# Reading a nanobody interface with bacterial ferredoxin

The starting design is a 124-residue nanobody modelled against a bacterial ferredoxin, a small iron–sulfur electron carrier.

Target sequence: MPRIPYIETSECMACGTCEVLVPEVFRLDPDKGYAEVINPHGAPEDKIQEAIDSCPAECIHWVEE

Starting nanobody: EVQLLESGGGEVQPGGSLRLSCAASGFTFSQYIMSWYRQAPGKQREWVSTIASYGRVVYAESVKGRFTISRDNAKNTLYLQMSSLRAEDTAVYYCATRLSARFSSDSHPRKRYWGQGTLVTVKP

Predicted complex (target, then binder):
């Protein structure tokens, strides 16, 4: 099963890191106050991994699809 | 062994500038994200800025437009150019990275690696 990124939105601090680094996968809506996965296969896994590593709240995880 | 060593901190007047450096070793510097964090007295450590391996940068809103992150992969060095400094920027600044599970084994668990910090004091 391929893995996809998952955001625990209750832990997200709305820093915007994931959207800036990998905008093809992540979107931050300022009005919601958390980031969302808009295209879970929108970038190579190593690029998505850098967004995961960058998240200050550590709220993004791999899950099996 | 992963080592991160910050330097360049000091005292500065409001509106002043400082450049922080972070010498990195023990990993393939060019392949990983690098970040700056800071911790003011009595507060939790907060994220400041990150630079991706491929060069894209991102800033906390509180420092956007005043701070510039950069890296020199030939020198294994991360930089933070700080300008228009304010009293609220007073903190110990830390260089950080995180080795991803994809590029590390169970002996390098998913955790953030930190330097010892460099103190920046902006006088009131």
């Amino acid at each position: 099963m391929p893995r996809i990124p998952y955001i625990e939105t209750s832990e997200c601090m709305a820093c915007g890191t994931c959207e800036v680094l990998v905008p093809e996968v992540f979107r931050l809506d300022p009005d919601k106050g958390y980031a969302e996965v808009i295209n879970p296969h929108g970038a190579p896994e190593d690029k998505i991994q850098e967004a995961i590593d960058s998240c200050p709240a550590e709220c993004i995880h791999w899950v099996e699809e | 062994e992963v080592q991160l060593l910050e330097s360049g901190g000091g005292e500065v007047q409001p509106g002043g500038s400082l450049r922080l450096s972070c010498a990195a070793s023990g990993f393939t510097f060019s392949q990983y994200i690098m970040s700056w964090y800071r911790q003011a007295p009595g507060k939790q450590r907060e994220w400041v800025s990150t630079i991706a391996s491929y060069g894209r940068v991102v800033y906390a809103e509180s420092v956007k437009g005043r701070f510039t992150i950069s890296r020199d992969n030939a020198k294994n060095t991360l930089y933070l150019q700080m300008s228009s400094l304010r009293a609220e920027d007073t903190a110990v600044y830390y260089c950080a990275t995180r080795l991803s599970a994809r590029f590390s084994s169970d002996s390098h668990p998913r955790k953030r690696y930190w330097g010892q910090g460099t103190l920046v004091t902006v006088k009131p």

Every structure and outcome here comes from computation, with no assay behind it. Residues are numbered sequentially along each chain, not by an antibody scheme.

The nanobody sits across an acidic helix and a neighbouring, less polar patch. Binder I33 in CDR1, and S53 and Y54 in CDR2, gather around target E50 on that helix. Binder R56 and V58 cover target T17, V20 and L21, while framework W47 rests on target C15 and P56. From CDR3, S100 touches target Q49, and both R98 and R112 reach target D53 and E58.

Each variant makes one substitution in the current lead, which at first is this starting design.

## 1. V to T at position 57

The binder changes from V to T at position 57, and predicted binding is about the same. This CDR2 valine only grazes target V20, as does the similarly shaped threonine. The added hydroxyl finds no partner on the target, and V57 stays.

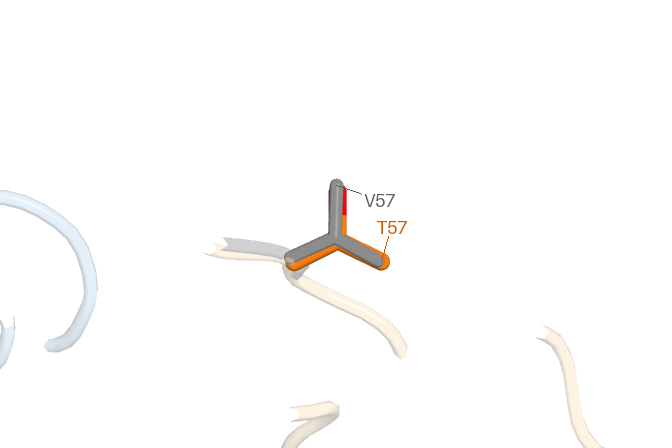
V to T at position 57, with the old side chain gray and the new one orange; target residues, blue in these close-ups, are too distant to appear here. Each close-up shows one of several predicted models, with close polar atoms joined by dashes; the text counts only contacts that most of the models share.

## 2. S to Y at position 100

S to Y at position 100 is a large predicted regression from the current lead. The CDR3 serine lies against target Q49, whereas the tyrosine variant has no reliable placement on the target. The ring may be too bulky for this spot beside the helix. S100 is kept.

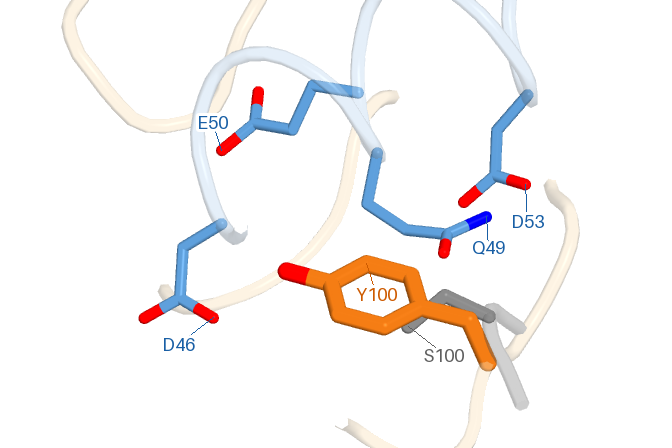
S to Y at position 100, with target D46, Q49, E50 and D53.

## 3. V to L at position 57

V to L at position 57 leaves modelled binding essentially as it is. Leucine is longer than valine but still only brushes target V20, so the extra hydrocarbon appears to have little to work with. The current lead is unchanged.

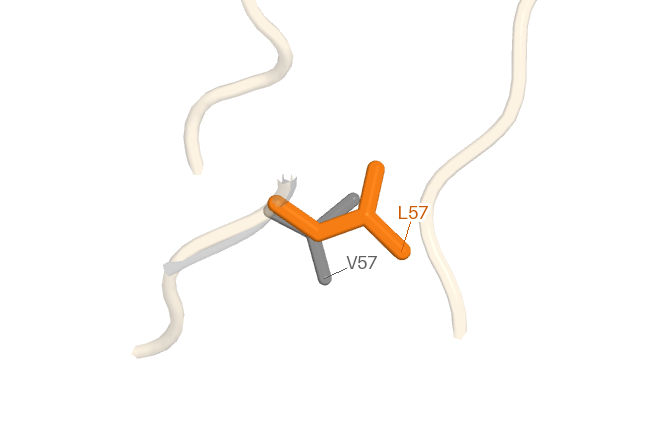
V to L at position 57, with no target residue near enough to draw.

## 4. Q to K at position 31

Relative to the current lead, Q to K at position 31 is predicted to bind about the same. Both side chains make only marginal contact from CDR1 with target E50. A positive charge might seem suited to an acidic surface, but this lysine forms no salt bridge. Q31 stays.

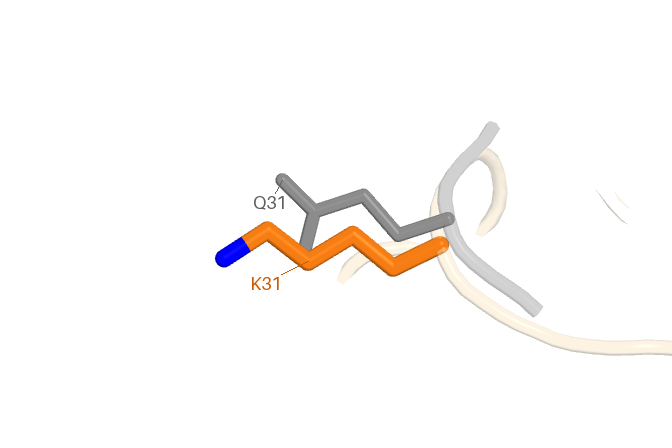
Q to K at position 31, with no target residue near enough to draw.

## 5. A to H at position 52

The binder changes from A to H at position 52, and predicted binding declines sharply. The CDR2 alanine lightly touches target L21 and E50; with histidine, the complex cannot be modelled with confidence. Light contact need not mean spare room, and a ring may not fit where a methyl group does. A52 is retained.

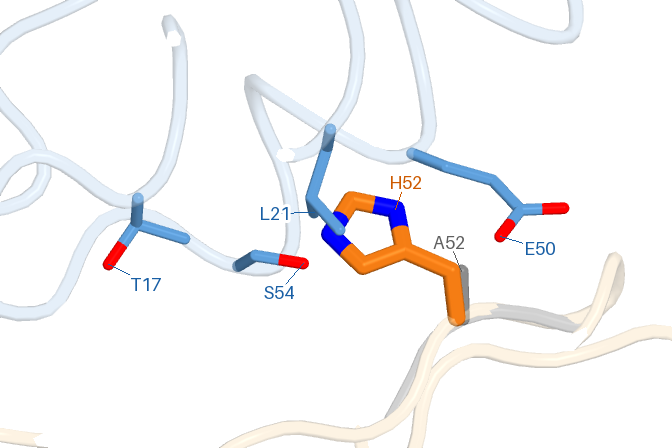
A to H at position 52, laid onto the earlier design's pose, with target T17, L21, E50 and S54.

## 6. Y to I at position 54

Y to I at position 54 marks a large computed step down from the current lead. Tyrosine hydrogen-bonds to the backbone of target L21 while lying against target K47 and E50. The isoleucine variant yields no dependable pose, plausibly because its shorter, branched side chain supplies neither the flat ring nor the hydroxyl. Y54 stays.

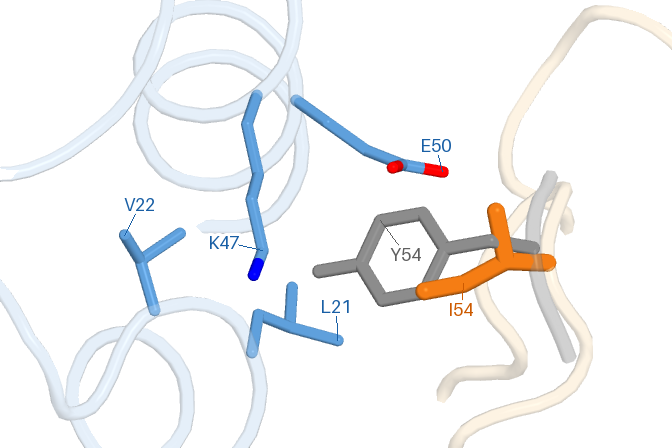
Y to I at position 54, with target L21, V22, K47 and E50.

## 7. S to M at position 53

S to M at position 53 greatly weakens predicted binding. Serine holds target E50 through hydrogen bonds from both its backbone and its side chain. Methionine is larger and lacks the hydroxyl, though the variant's placement is too uncertain to show which matters more. S53 is kept.

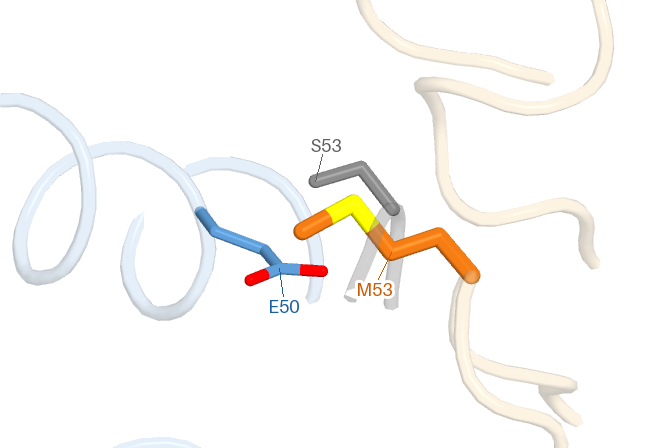
S to M at position 53, with target E50.

## 8. R to K at position 98

Relative to the current lead, R to K at position 98 is expected to bind better. The CDR3 arginine rests on target D53 and forms a salt bridge with target E58. Lysine keeps the packing but loses the salt bridge, so the contacts do not explain the gain. This variant becomes the current lead.

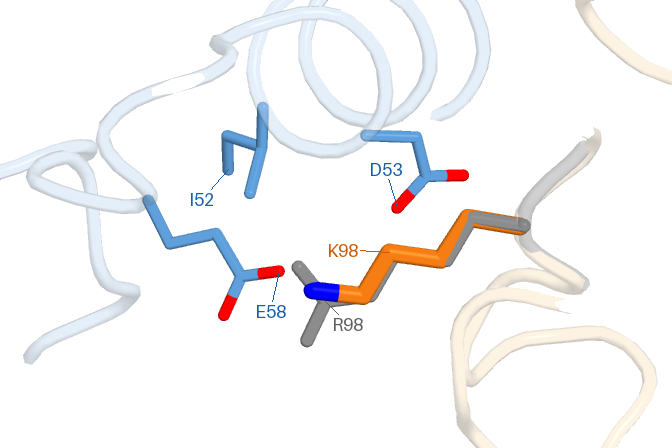
R to K at position 98, with target I52, D53 and E58.

## 9. R to V at position 56

The binder changes from R to V at position 56, with little effect on predicted binding. Arginine lies against target V20 and L21 and hydrogen-bonds to the L21 backbone, but also brings its positive charge near target K47. Valine keeps the packing while shedding both the bond and the likely repulsion, effects that may cancel. R56 remains.

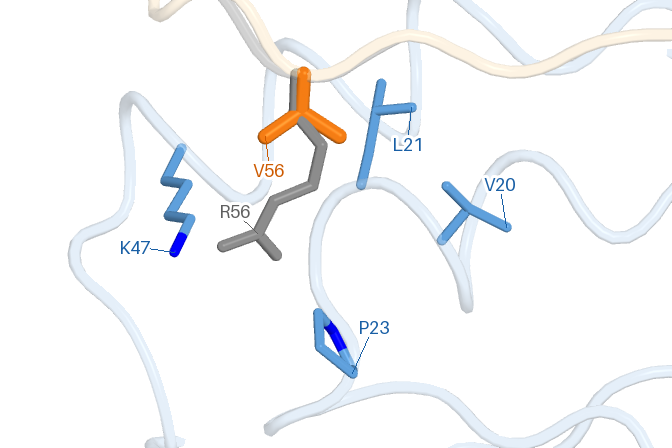
R to V at position 56, with target V20, L21, P23 and K47.

## 10. V to Q at position 58

V to Q at position 58 is a predicted improvement on the current lead. The CDR2 valine contacts target T17 and V20. Glutamine lies along target G16 and T17 and hydrogen-bonds to the backbone of target C15, while binder A52 settles against target L21. The longer side chain and its amide probably suit the exposed backbone of this target loop. Q58 joins K98 in the current lead.

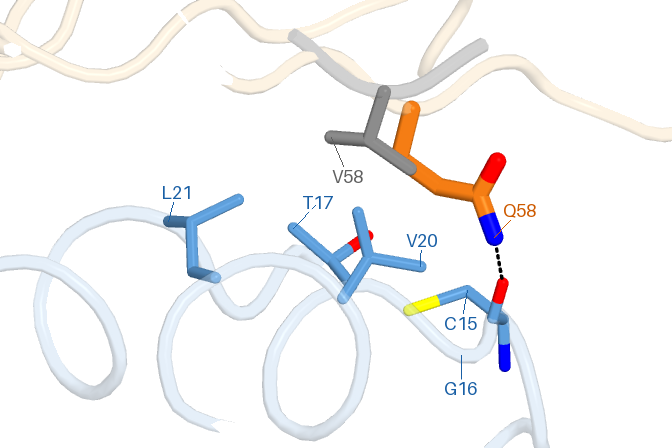
V to Q at position 58, with target C15, G16, T17, V20 and L21.

## 11. A to D at position 52

A to D at position 52 severely weakens modelled binding. Alanine now sits against target L21, and the aspartate variant finds no convincing placement. A carboxylate would be poorly matched to that leucine and to nearby target E50. Since histidine also fares badly, limited space may be the shared cause. A52 stays.

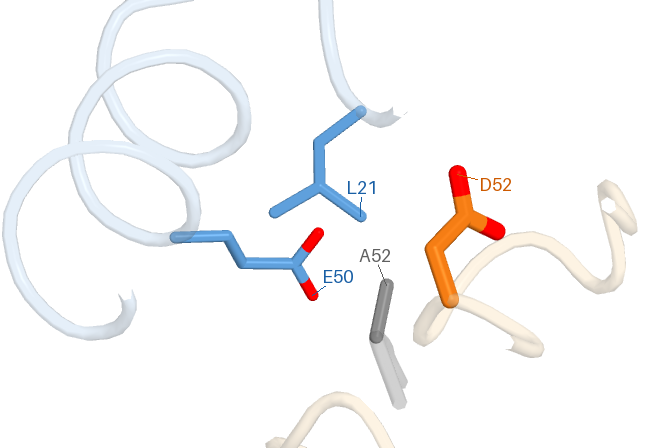
A to D at position 52, with target L21 and E50.

## 12. R to V at position 56

Relative to the current lead, which now carries Q58, R to V at position 56 is predicted to bind about the same. Arginine hydrogen-bonds to the backbones of target V20 and L21 and rests on the latter. Valine touches both without those bonds, and binder S100 also loses a hydrogen bond to target D53. Removing the charge near target K47 may again compensate. R56 is kept.

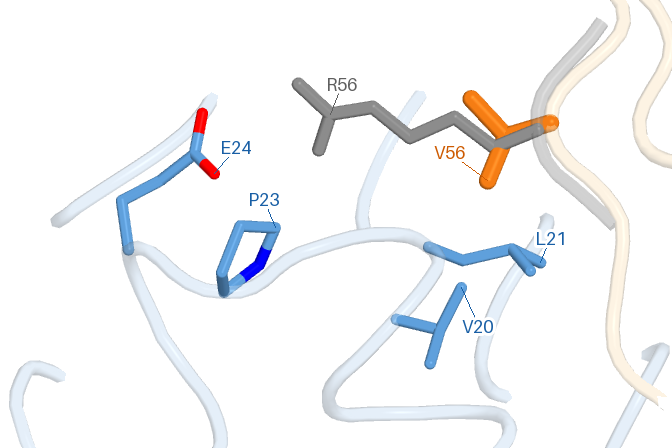
R to V at position 56, with target V20, L21, P23 and E24.

## 13. S to M at position 53

The binder changes from S to M at position 53, this time alongside K98 and Q58, and predicted binding falls steeply. Serine still makes its hydrogen bonds to target E50, and methionine again leaves the binding arrangement unresolved. The gains elsewhere evidently cannot cover for this loss, and S53 stays.

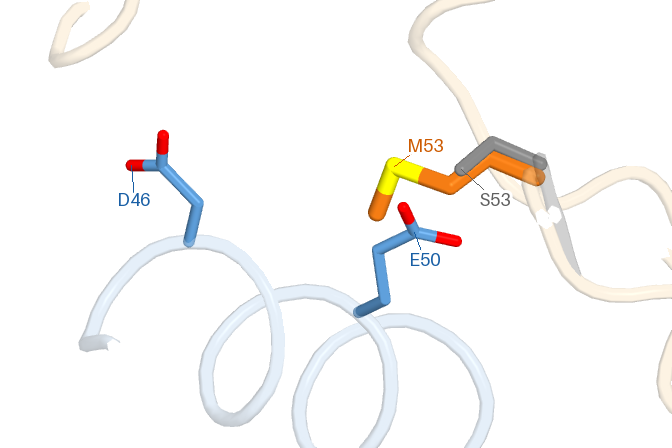
S to M at position 53, laid onto the earlier design's pose, with target D46 and E50.

## 14. I to N at position 33

I to N at position 33 is a major predicted setback from the current lead. Isoleucine presses against target E50 and D53, while the asparagine variant has no trustworthy pose. Acidic residues have nonpolar carbons as well as charged tips, and isoleucine may cover these better than a polar amide can. I33 is retained.

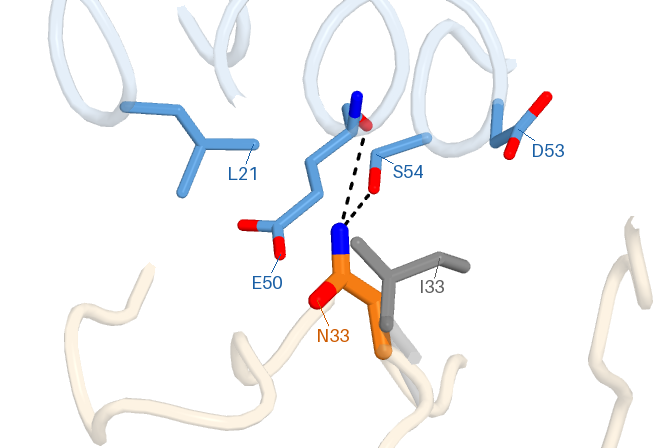
I to N at position 33, with target L21, E50, D53 and S54.

## 15. S to H at position 100

S to H at position 100 weakens predicted binding. In the current lead, serine lies against target Q49 and hydrogen-bonds to both it and target D53. Histidine preserves the packing and the D53 bond but loses the bond to Q49. Together with the larger drop for tyrosine, this suggests that a small polar side chain fits best. S100 stays.

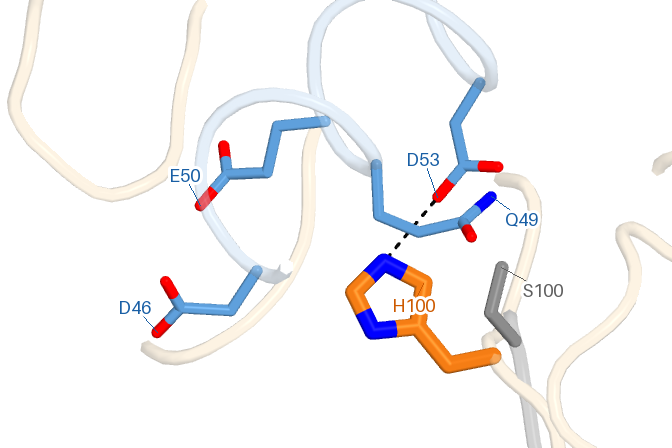
S to H at position 100, with target D46, Q49, E50 and D53.

## 16. T to V at position 50

Relative to the current lead, T to V at position 50 is predicted to bind far better. This CDR2 position touches target S54 both before and after, so the contacts alone do not account for the gain. Valine has nearly threonine's shape, with a methyl in place of the hydroxyl, and may avoid the cost of burying a poorly paired polar group. The current lead now carries V50, Q58 and K98.

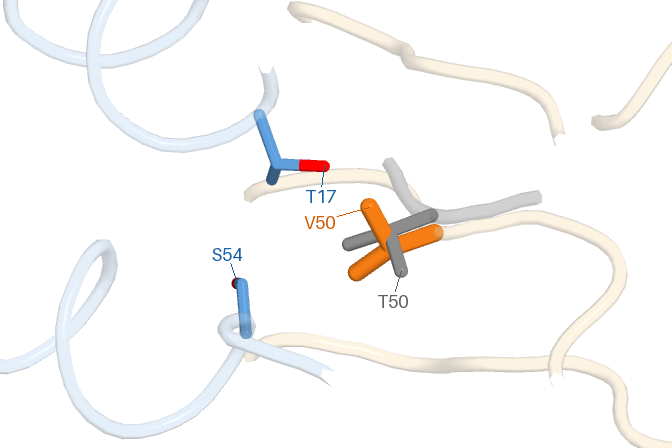
T to V at position 50, with target T17 and S54.

## 17. Q to V at position 58

The binder changes from Q to V at position 58, and computed binding declines. Valine touches target T17, V20 and L21, and binder R56 gains contact with target V20. However, glutamine's hydrogen bond to the target C15 backbone disappears, as does the packing of binder A52 against target L21. This mirrors variant 10 and suggests that those interactions outweigh valine's hydrophobic contacts. Q58 is kept.

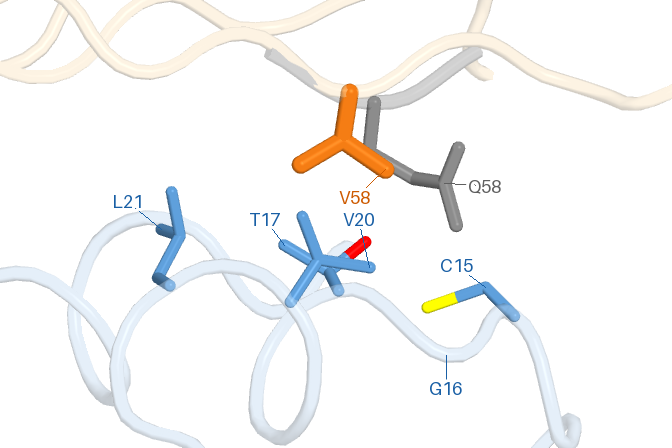
Q to V at position 58, with target C15, G16, T17, V20 and L21.

## 18. S to K at position 53

S to K at position 53 is a large predicted regression from the current lead. Lysine keeps the backbone hydrogen bond to target E50 but trades serine's side-chain bond for a salt bridge with target D46. Binder K98 also gains a salt bridge with target E58, and binder A52 and R110 come against target E50 and Q49, respectively.

Meanwhile, binder Y54 loses its bond to the target L21 backbone and its packing against target K47 and E50. The new contacts apparently cannot repay the loss of the serine hydroxyl and the tyrosine's hold. S53 stays.

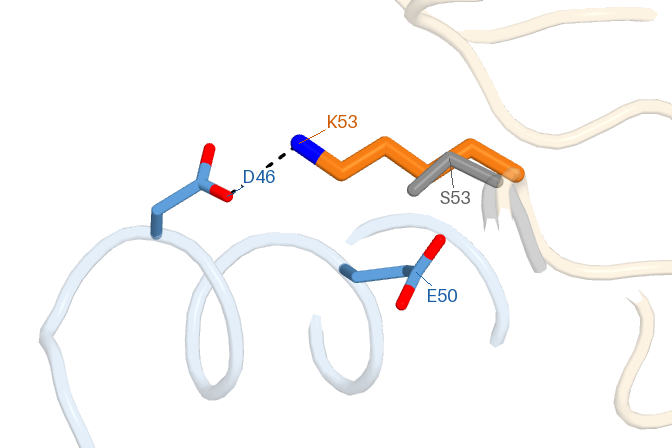
S to K at position 53, with target D46 and E50.

## What this ferredoxin wants from a binder

The best design is variant 16, which combines T to V at position 50, V to Q at position 58 and R to K at position 98. It is predicted to bind far better than the start, and its interface is modelled with confidence.

Final nanobody: EVQLLESGGGEVQPGGSLRLSCAASGFTFSQYIMSWYRQAPGKQREWVSVIASYGRVQYAESVKGRFTISRDNAKNTLYLQMSSLRAEDTAVYYCATKLSARFSSDSHPRKRYWGQGTLVTVKP

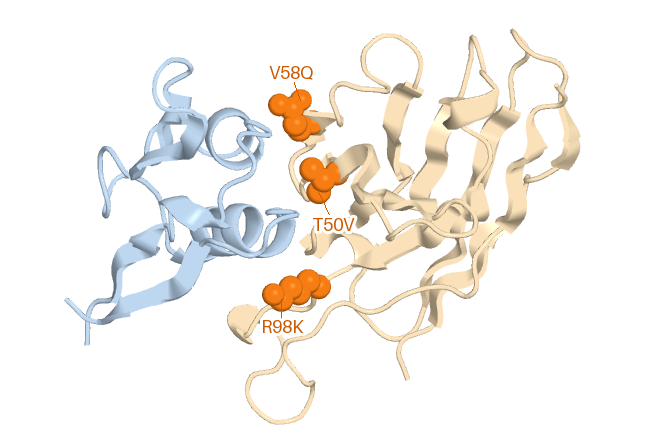
The whole final complex, with the target pale blue, the binder pale orange and the side chains that differ from the start as orange spheres.

The predictions favor a closely fitted cluster around target E50 and L21. On the binder, that means hydrophobic isoleucine at 33, tiny alanine at 52, hydrogen-bonding serine at 53, and tyrosine at 54 with its ring and hydroxyl. Around this cluster, they favor nonpolar valine at 50 against target S54, glutamine at 58 reaching the target C15 backbone, lysine over arginine at 98, and small, polar serine at 100.

Binder W47 against target C15 and P56, and salt bridges from binder R102 to target D46 and binder R112 to target E58, also feature in the final model, though no variant tests them. Binder positions 31, 56 and 57 tolerate the substitutions tried without benefiting.

The predictions argue against larger side chains at binder positions 52, 53 and 100, and against polar ones at 33 and 50. They also give no reward for the positive charge added at 31 or 53: even on this acidic target, they appear to favor close fit and well-placed hydrogen bonds over extra salt bridges.